The starting design was a 64-residue helical minibinder modelled against an alanyl-tRNA synthetase from an unclassified Schitoviridae virus, possibly a single domain of the enzyme.

Target sequence: MKRIGLVVGHSHKEQGAVNQTFGCTEYEWNSKLVPLVASALHALDMQPVIFYRDDLSTLPQEINDADVDLVLSFHCNAFNRIASGTEVLHFHKSKKGKKLAQLVQDALVDVLGLRDRGLVPVTGGDRGGYLLQRVAAPAILLETFFIDNDVDFTIADGEKEELAKHIALAVKDYFG

Starting binder sequence: SMLEEAYEELKEKVKDAPEEVQEKFRAYYESLRAFLRESGREGDEEWIRKFMRYMGRKARVLLK

The two are predicted to dock like this:
């Protein structure tokens, strides 16, 4: 049984980006999505392992100690309330991370129909790169949509259940 | 359609707002309508009601 690490980005104390129109934070939004992804993974005979960020500096070791087969970190993008679309980050040196990222990116674009911003290779010093550099298993970071863009938010919020199903299917496809 | 009727009602409420606000609301509506059309959901009542609710919330915020 494959063990799938699911990391909720940010925390209750530091909630990340926000949609001011609808009153929702990145942490709140992904806190609702991740349990749905976990249920969808379980339905496909995989074992979800959910991680909440207490301290970013210790999080990679906590994940590595759990001995998971791969890791998805869940975030939302934000910029100027106009930027739109979906991207997935992977560590620049990780061939397995890139493979996983492409499968998940394709699934996200298929469900949401938002702009395909493609894969973003990162170093440890780049935004989102700290965790991806230090996790031993293949790891990716989902920037599922721009939370500060009201159109992106409206579409993504309506698609949570389909997102969860398609993310889980992409993870299954990764293993063959 | 229910979505278009809801939009026209809300558009009337924002018609005295600055032109930039009116354009932002129209652009939002057009983007949602395009999504429903392109995804084959123009007749999906659950999606339409969700979008009507979000449109109403956005209109209220734009009027402040």
């Amino acid at each position: 049984m494959k063990r799938i690490g699911l990391v909720v980005g940010h925390s209750h104390k530091e909630q990340g980006a926000v949609n001011q129109t609808f009153g929702c934070t990145e942490y709140e939004w992904n806190s609702k999505l991740v349990p749905l992804v976990a249920s969808a993974l379980h339905a496909l005979d995989m074992q979800p392992v959910i991680f909440y960020r207490d301290d970013l500096s210790t999080l990679p070791q906590e994940i590595n100690d759990a001995d998971v087969d791969l890791v998805l970190s869940f975030h939302c993008n934000a910029f100027n309330r106009i930027a739109s679309g979906t991207e997935v980050l992977h560590f620049h040196k990780s061939k397995k991370g890139k493979k996983l990222a492409q499968l998940v990116q394709d699934a996200l674009v298929d469900v949401l129909g938002l702009r395909d911003r493609g894969l973003v290779p990162v170093t440890g010093g780049d935004r989102g790169g700290y965790l991806l550099q230090r996790v031993a298993a293949p790891a990716i970071l989902l920037e599922t949509f721009f939370i500060d863009n009201d159109v992106d938010f409206t579409i993504a919020d309506g698609e949570k259940e389909e997102l969860a199903k398609h993310i889980a299917l992409a993870v299954k496809d990764y293993f063959g | 359609s229910m979505l278009e009727e809801a939009y026209e009602e809300l558009k009337e409420k924002v018609k005295d707002a600055p032109e930039e606000v009116q354009e932002k609301f129209r652009a939002y509506y057009e983007s949602l309508r395009a999504f429903l059309r392109e995804s084959g959901r123009e007749g999906d009542e659950e999606w339409i009601r969700k979008f009507m609710r979000y449109m109403g919330r956005k209109a209220r915020v734009l009027l402040k």

The binder laid its second and third helices over a helical stretch of the target running from D150 to E159. From helix 2, Y28, S31, L32 and F35 covered the target's D150, V151, T154 and I155. From helix 3, W47, F51 and Y54 met the same stretch, while R57, K58 and V61 reached a target loop carrying T21 and F22. Salt bridges joined binder R41 to target E159 and binder K58 to target D150. All structures and effects on binding here were computed rather than measured, and may be mistaken.

The first mutant of the binder, F51N, was strongly disfavored by the calculation. In helix 3, F51 had rested against the target's T154, but with asparagine the binder could not be placed with any certainty. A small polar amide was probably a poor substitute for a hydrophobic ring here. The starting design remained the running best.

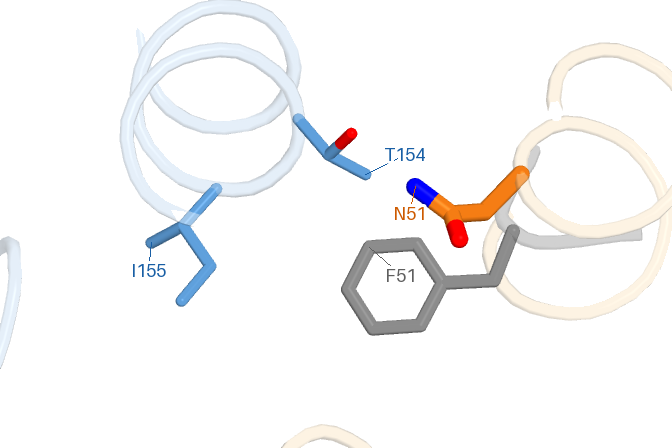
F51N laid onto the earlier design's pose near target T154 and I155, with the old side chain gray, the new one orange and target residues blue. Only one of the repeated predictions is pictured each time, with dashes for its possible hydrogen bonds; the text goes by what most predictions agree on, which may be fewer bonds.

F51L was favored and became the running best. Leucine only grazed the target's T154, but binder L32 and W47 gained contact with target I155, and binder F35 with target E159, while binder Y54 left target F153. Taken with the asparagine result, this suggested that the position needed a hydrophobic side chain, and that a smaller one let its neighbors settle onto the target.

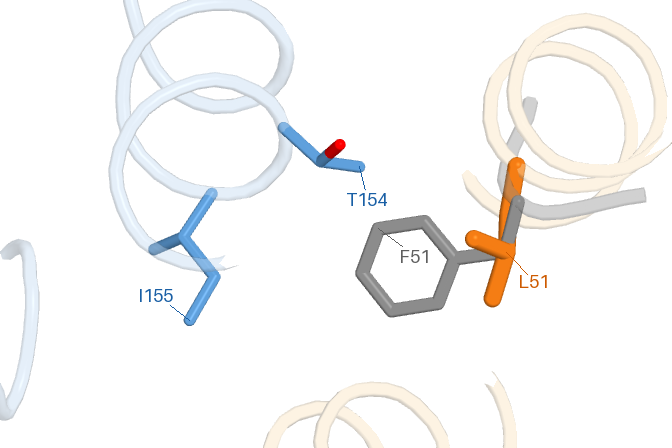
F51L beside target T154 and I155.

The calculation also favored V14I, which was carried forward. Neither side chain at this helix 1 position kept in touch with the target, yet the binder repositioned. Its F35 reached the target loop at G113 and L114, its L32 moved from target T154 to V151, and its Y28 and S31 let go of target T154 and V151, respectively. The extra carbon may have acted indirectly, through packing within the binder.

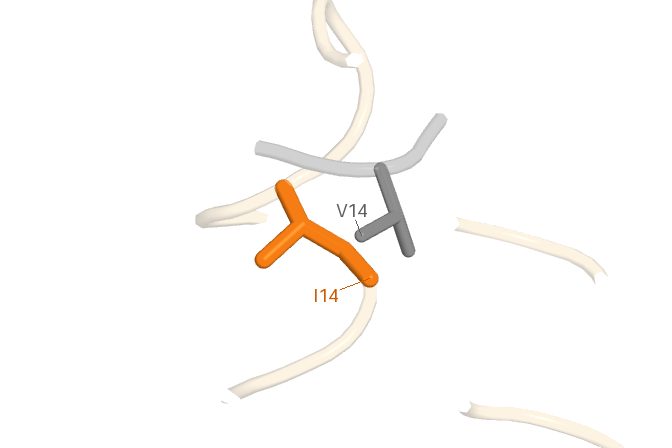
V14I, with no target residue close enough to be drawn.

F35Y was disfavored. In helix 2, phenylalanine had lain against the target's G113, L114 and I155. Tyrosine kept I155 and made hydrogen bonds to target E159 and the backbone of V111, but gave up G113 and L114, and binder W47 lost target L112. The new polar bonds apparently did not repay the lost packing.

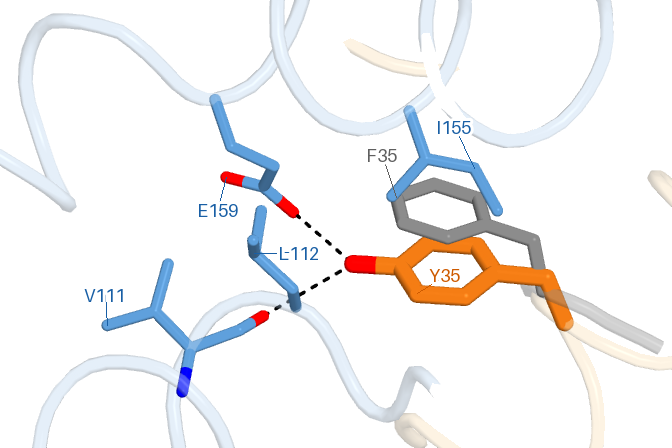
F35Y near target V111, L112, I155 and E159, with the old binder laid onto the new pose.

L32I came out strongly disfavored by the calculation. Isoleucine kept this helix 2 position's contact with target V151 and added T154, but the binder sat differently: its F35 and S39 both left target G113, and its Y28 left target V151. New contacts, including a hydrogen bond from binder Y54 to the backbone of target G158, did not compensate. Branching close to the backbone may have fitted poorly despite the unchanged size.

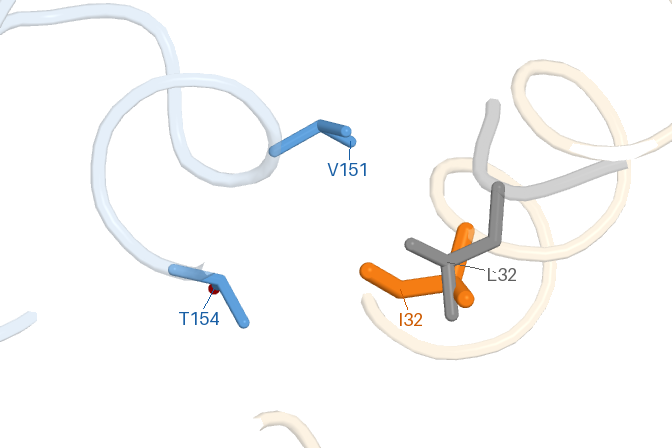
L32I beside target V151 and T154.

K58Y was favored, and joined F51L and V14I in the running best. The helix 3 lysine had formed a salt bridge with the target's D150. Tyrosine hydrogen-bonded to that aspartate instead, and also lay against target T21, F22, D150 and T154. Binder K24, Y28 and K50 gained contacts with target T21, T154 and E159, respectively. The ring seemed to fill the space between the target's loop and helix while its hydroxyl kept a polar partner for D150.

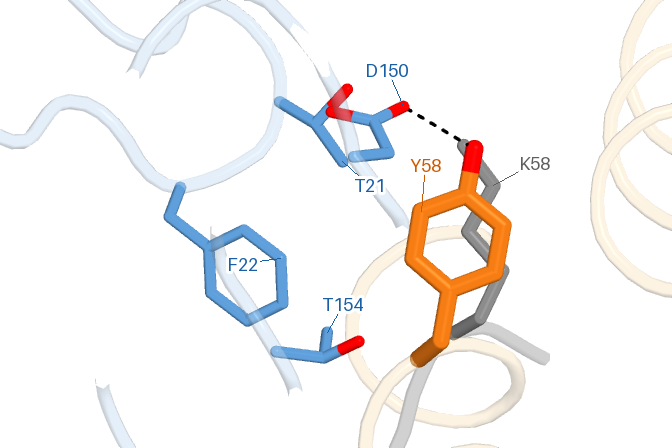
K58Y among target T21, F22, D150 and T154.

The calculation was indifferent to E30L, which was not kept. Neither glutamate nor leucine at this helix 2 position engaged the target, and a new contact between binder Y54 and target E159 brought no evident benefit.

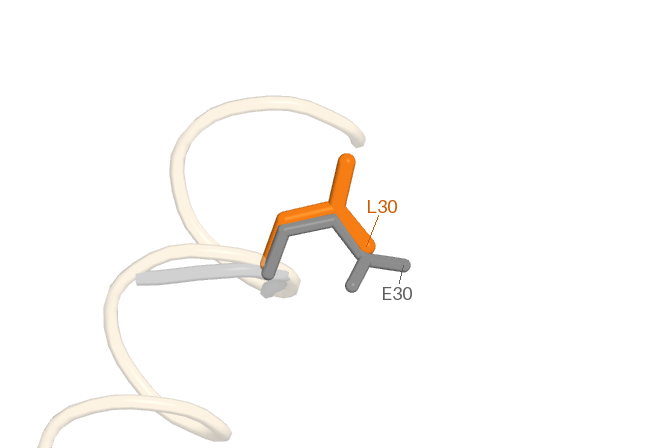
E30L, with no target residue near enough to appear.

E46V was likewise neither favored nor disfavored, and was set aside. This helix 3 position stayed clear of the target with either residue. Binder Y58 lost its contact with target T154 at no apparent cost.

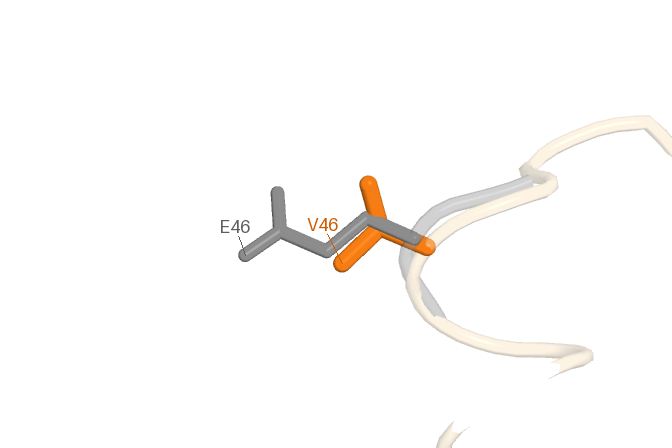
E46V, with no target residue within drawing range.

E38R left the prediction about where it was. The helix 2 glutamate had paired with the target's R115, whereas arginine found no lasting partner, and binder R41 lost its hydrogen bond to the backbone of target D110. These polar links at the rim probably contributed little, and the running best kept E38.

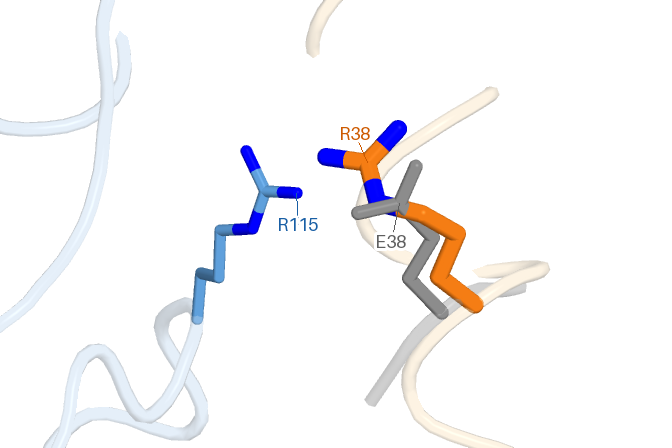
E38R near target R115.

K64S made no real difference to the calculation and was not adopted. Neither lysine nor serine held onto the target from this flexible-looking position at the binder's C-terminus.

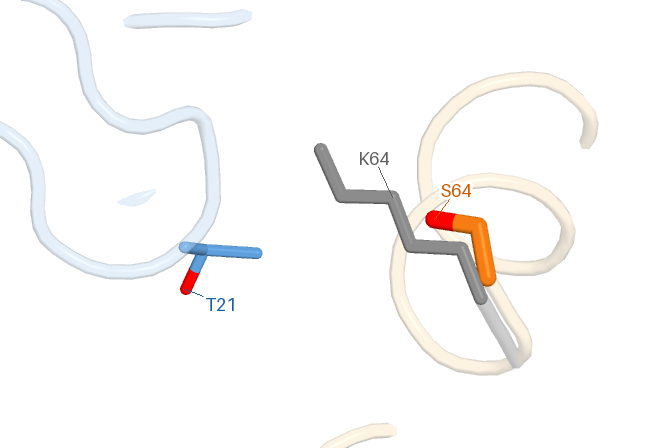
K64S, with target T21 drawn.

Y28H was disfavored by the calculation. The helix 2 tyrosine had covered the target's D150, V151 and T154 and hydrogen-bonded to T154. Histidine still touched V151 and T154 but lost D150 and the hydrogen bond. Binder E38 also parted from target R115, and binder Y58 from target T154. The smaller, more polar ring presumably covered this surface less well.

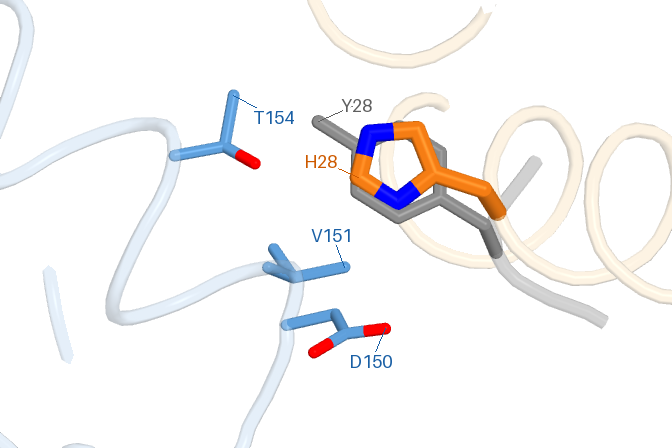
Y28H beside target D150, V151 and T154.

For Y28F the outcome was essentially unchanged, so tyrosine stayed. Phenylalanine could not hydrogen-bond to the target's T154, but preserved the packing against D150, V151 and T154. Binder Y58 lost target T154 here too, while binder F35 gained target V151 and binder Y54 gained target E159. Set beside histidine, this pointed to the larger, less polar ring as the useful feature, with the hydroxyl dispensable.

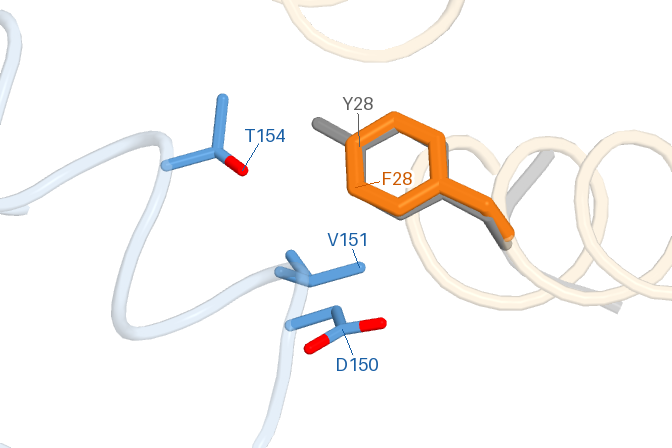
Y28F beside target D150, V151 and T154.

V61T proved neutral and was not carried forward. Near the end of helix 3, threonine lay against the target's T21 and F22 just as valine had. The two are similar in shape, and this edge of the site seemed to tolerate a hydroxyl.

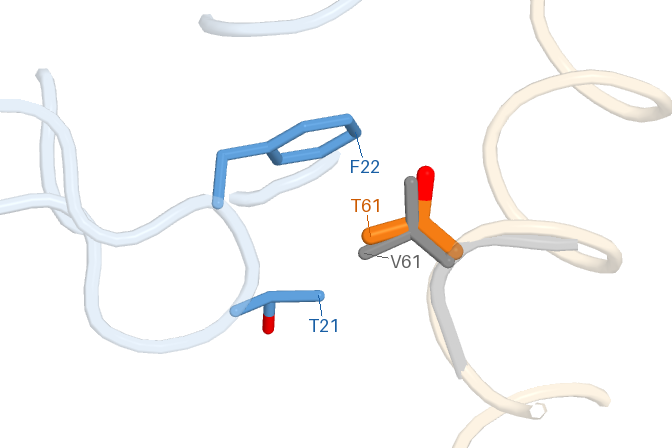
V61T next to target T21 and F22.

The calculation strongly disfavored Y58R. Arginine formed a salt bridge with the target's D150 and still touched T21, but lost the tyrosine's contacts with F22 and T154. The binder moved, recovering some starting contacts, such as its R41 with target E159, while its F35 left target G113 and L114 and its K24 lost the hydrogen bond to target T21. As with the original lysine, pairing charges with D150 appeared to be worth less than filling the space with a ring.

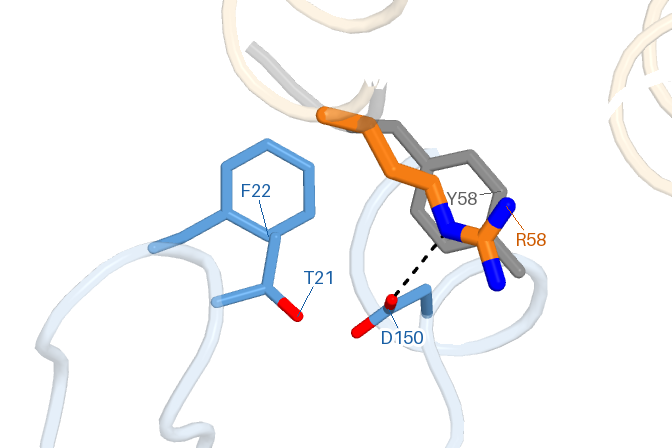
Y58R near target T21, F22 and D150, with the old binder laid onto the new pose.

V61L ended level with the running best, which kept valine. Leucine touched the same target residues, T21 and F22. Binder K24 gained packing against target T21 and a salt bridge to target D150, without a predicted advantage. Position 61 thus seemed tolerant of modest changes in both size and polarity.

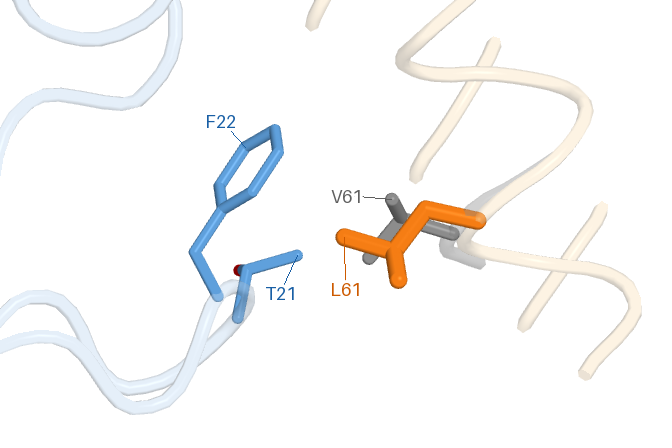
V61L next to target T21 and F22.

R41E was neither favored nor disfavored, and was not kept. The arginine, in the loop between helices 2 and 3, had hydrogen-bonded to the backbone of the target's D110. Glutamate made no persistent contact, and the hydrogen bond from binder K24 to target T21 also disappeared. Neither bond appeared to be essential.

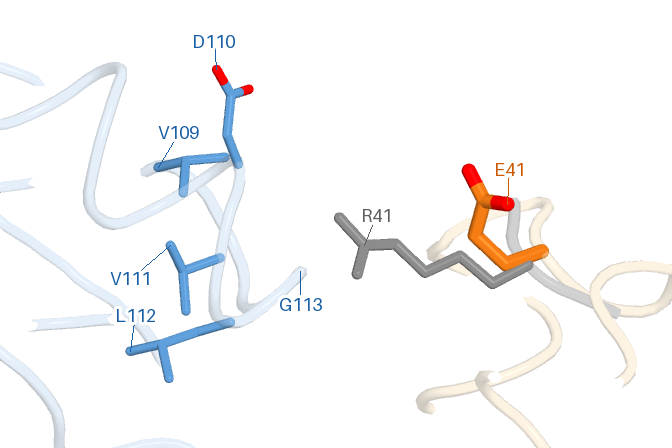
R41E near target V109, D110, V111, L112 and G113.

The best design overall carried V14I, F51L and K58Y. The calculation strongly favored it over the starting design and modelled its interface with confidence.

Final binder sequence: SMLEEAYEELKEKIKDAPEEVQEKFRAYYESLRAFLRESGREGDEEWIRKLMRYMGRYARVLLK

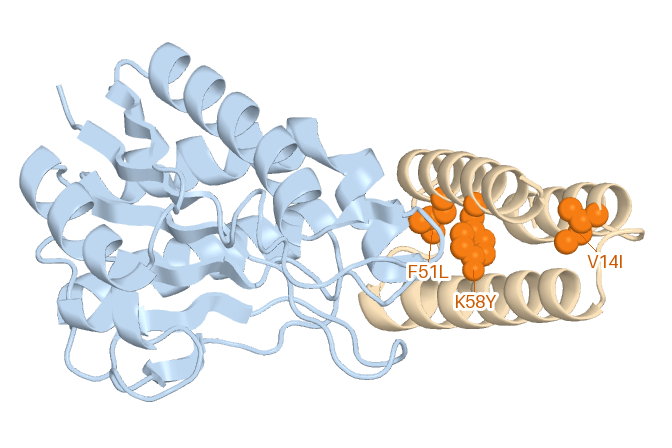
The whole final complex, with the target pale blue, the binder pale orange and the side chains that differ from the start as orange spheres.

The predictions favored a binder that covered the target's D150 to E159 stretch with hydrophobic and aromatic side chains and reached the loops on both sides. On the binder, they preferred tyrosine at 58 to span target T21, F22, D150 and T154, tyrosine or phenylalanine at 28 over target D150, V151 and T154, and phenylalanine at 35 against target G113, L114 and I155. Leucine suited 32, on target V151, and 51, which finally rested on target I155. Isoleucine was preferred at 14, away from the interface. Binder W47 and Y54 also lay in the contact surface, but were never mutated.

The predictions argued against asparagine at binder position 51, isoleucine at 32, histidine at 28, tyrosine at 35 and a positive charge in place of the ring at 58. Positions 30, 38, 41, 46, 61 and 64 tolerated the mutations tried. Overall, well-fitted packing seemed to matter more for predicted binding to this target than added hydrogen bonds or salt bridges.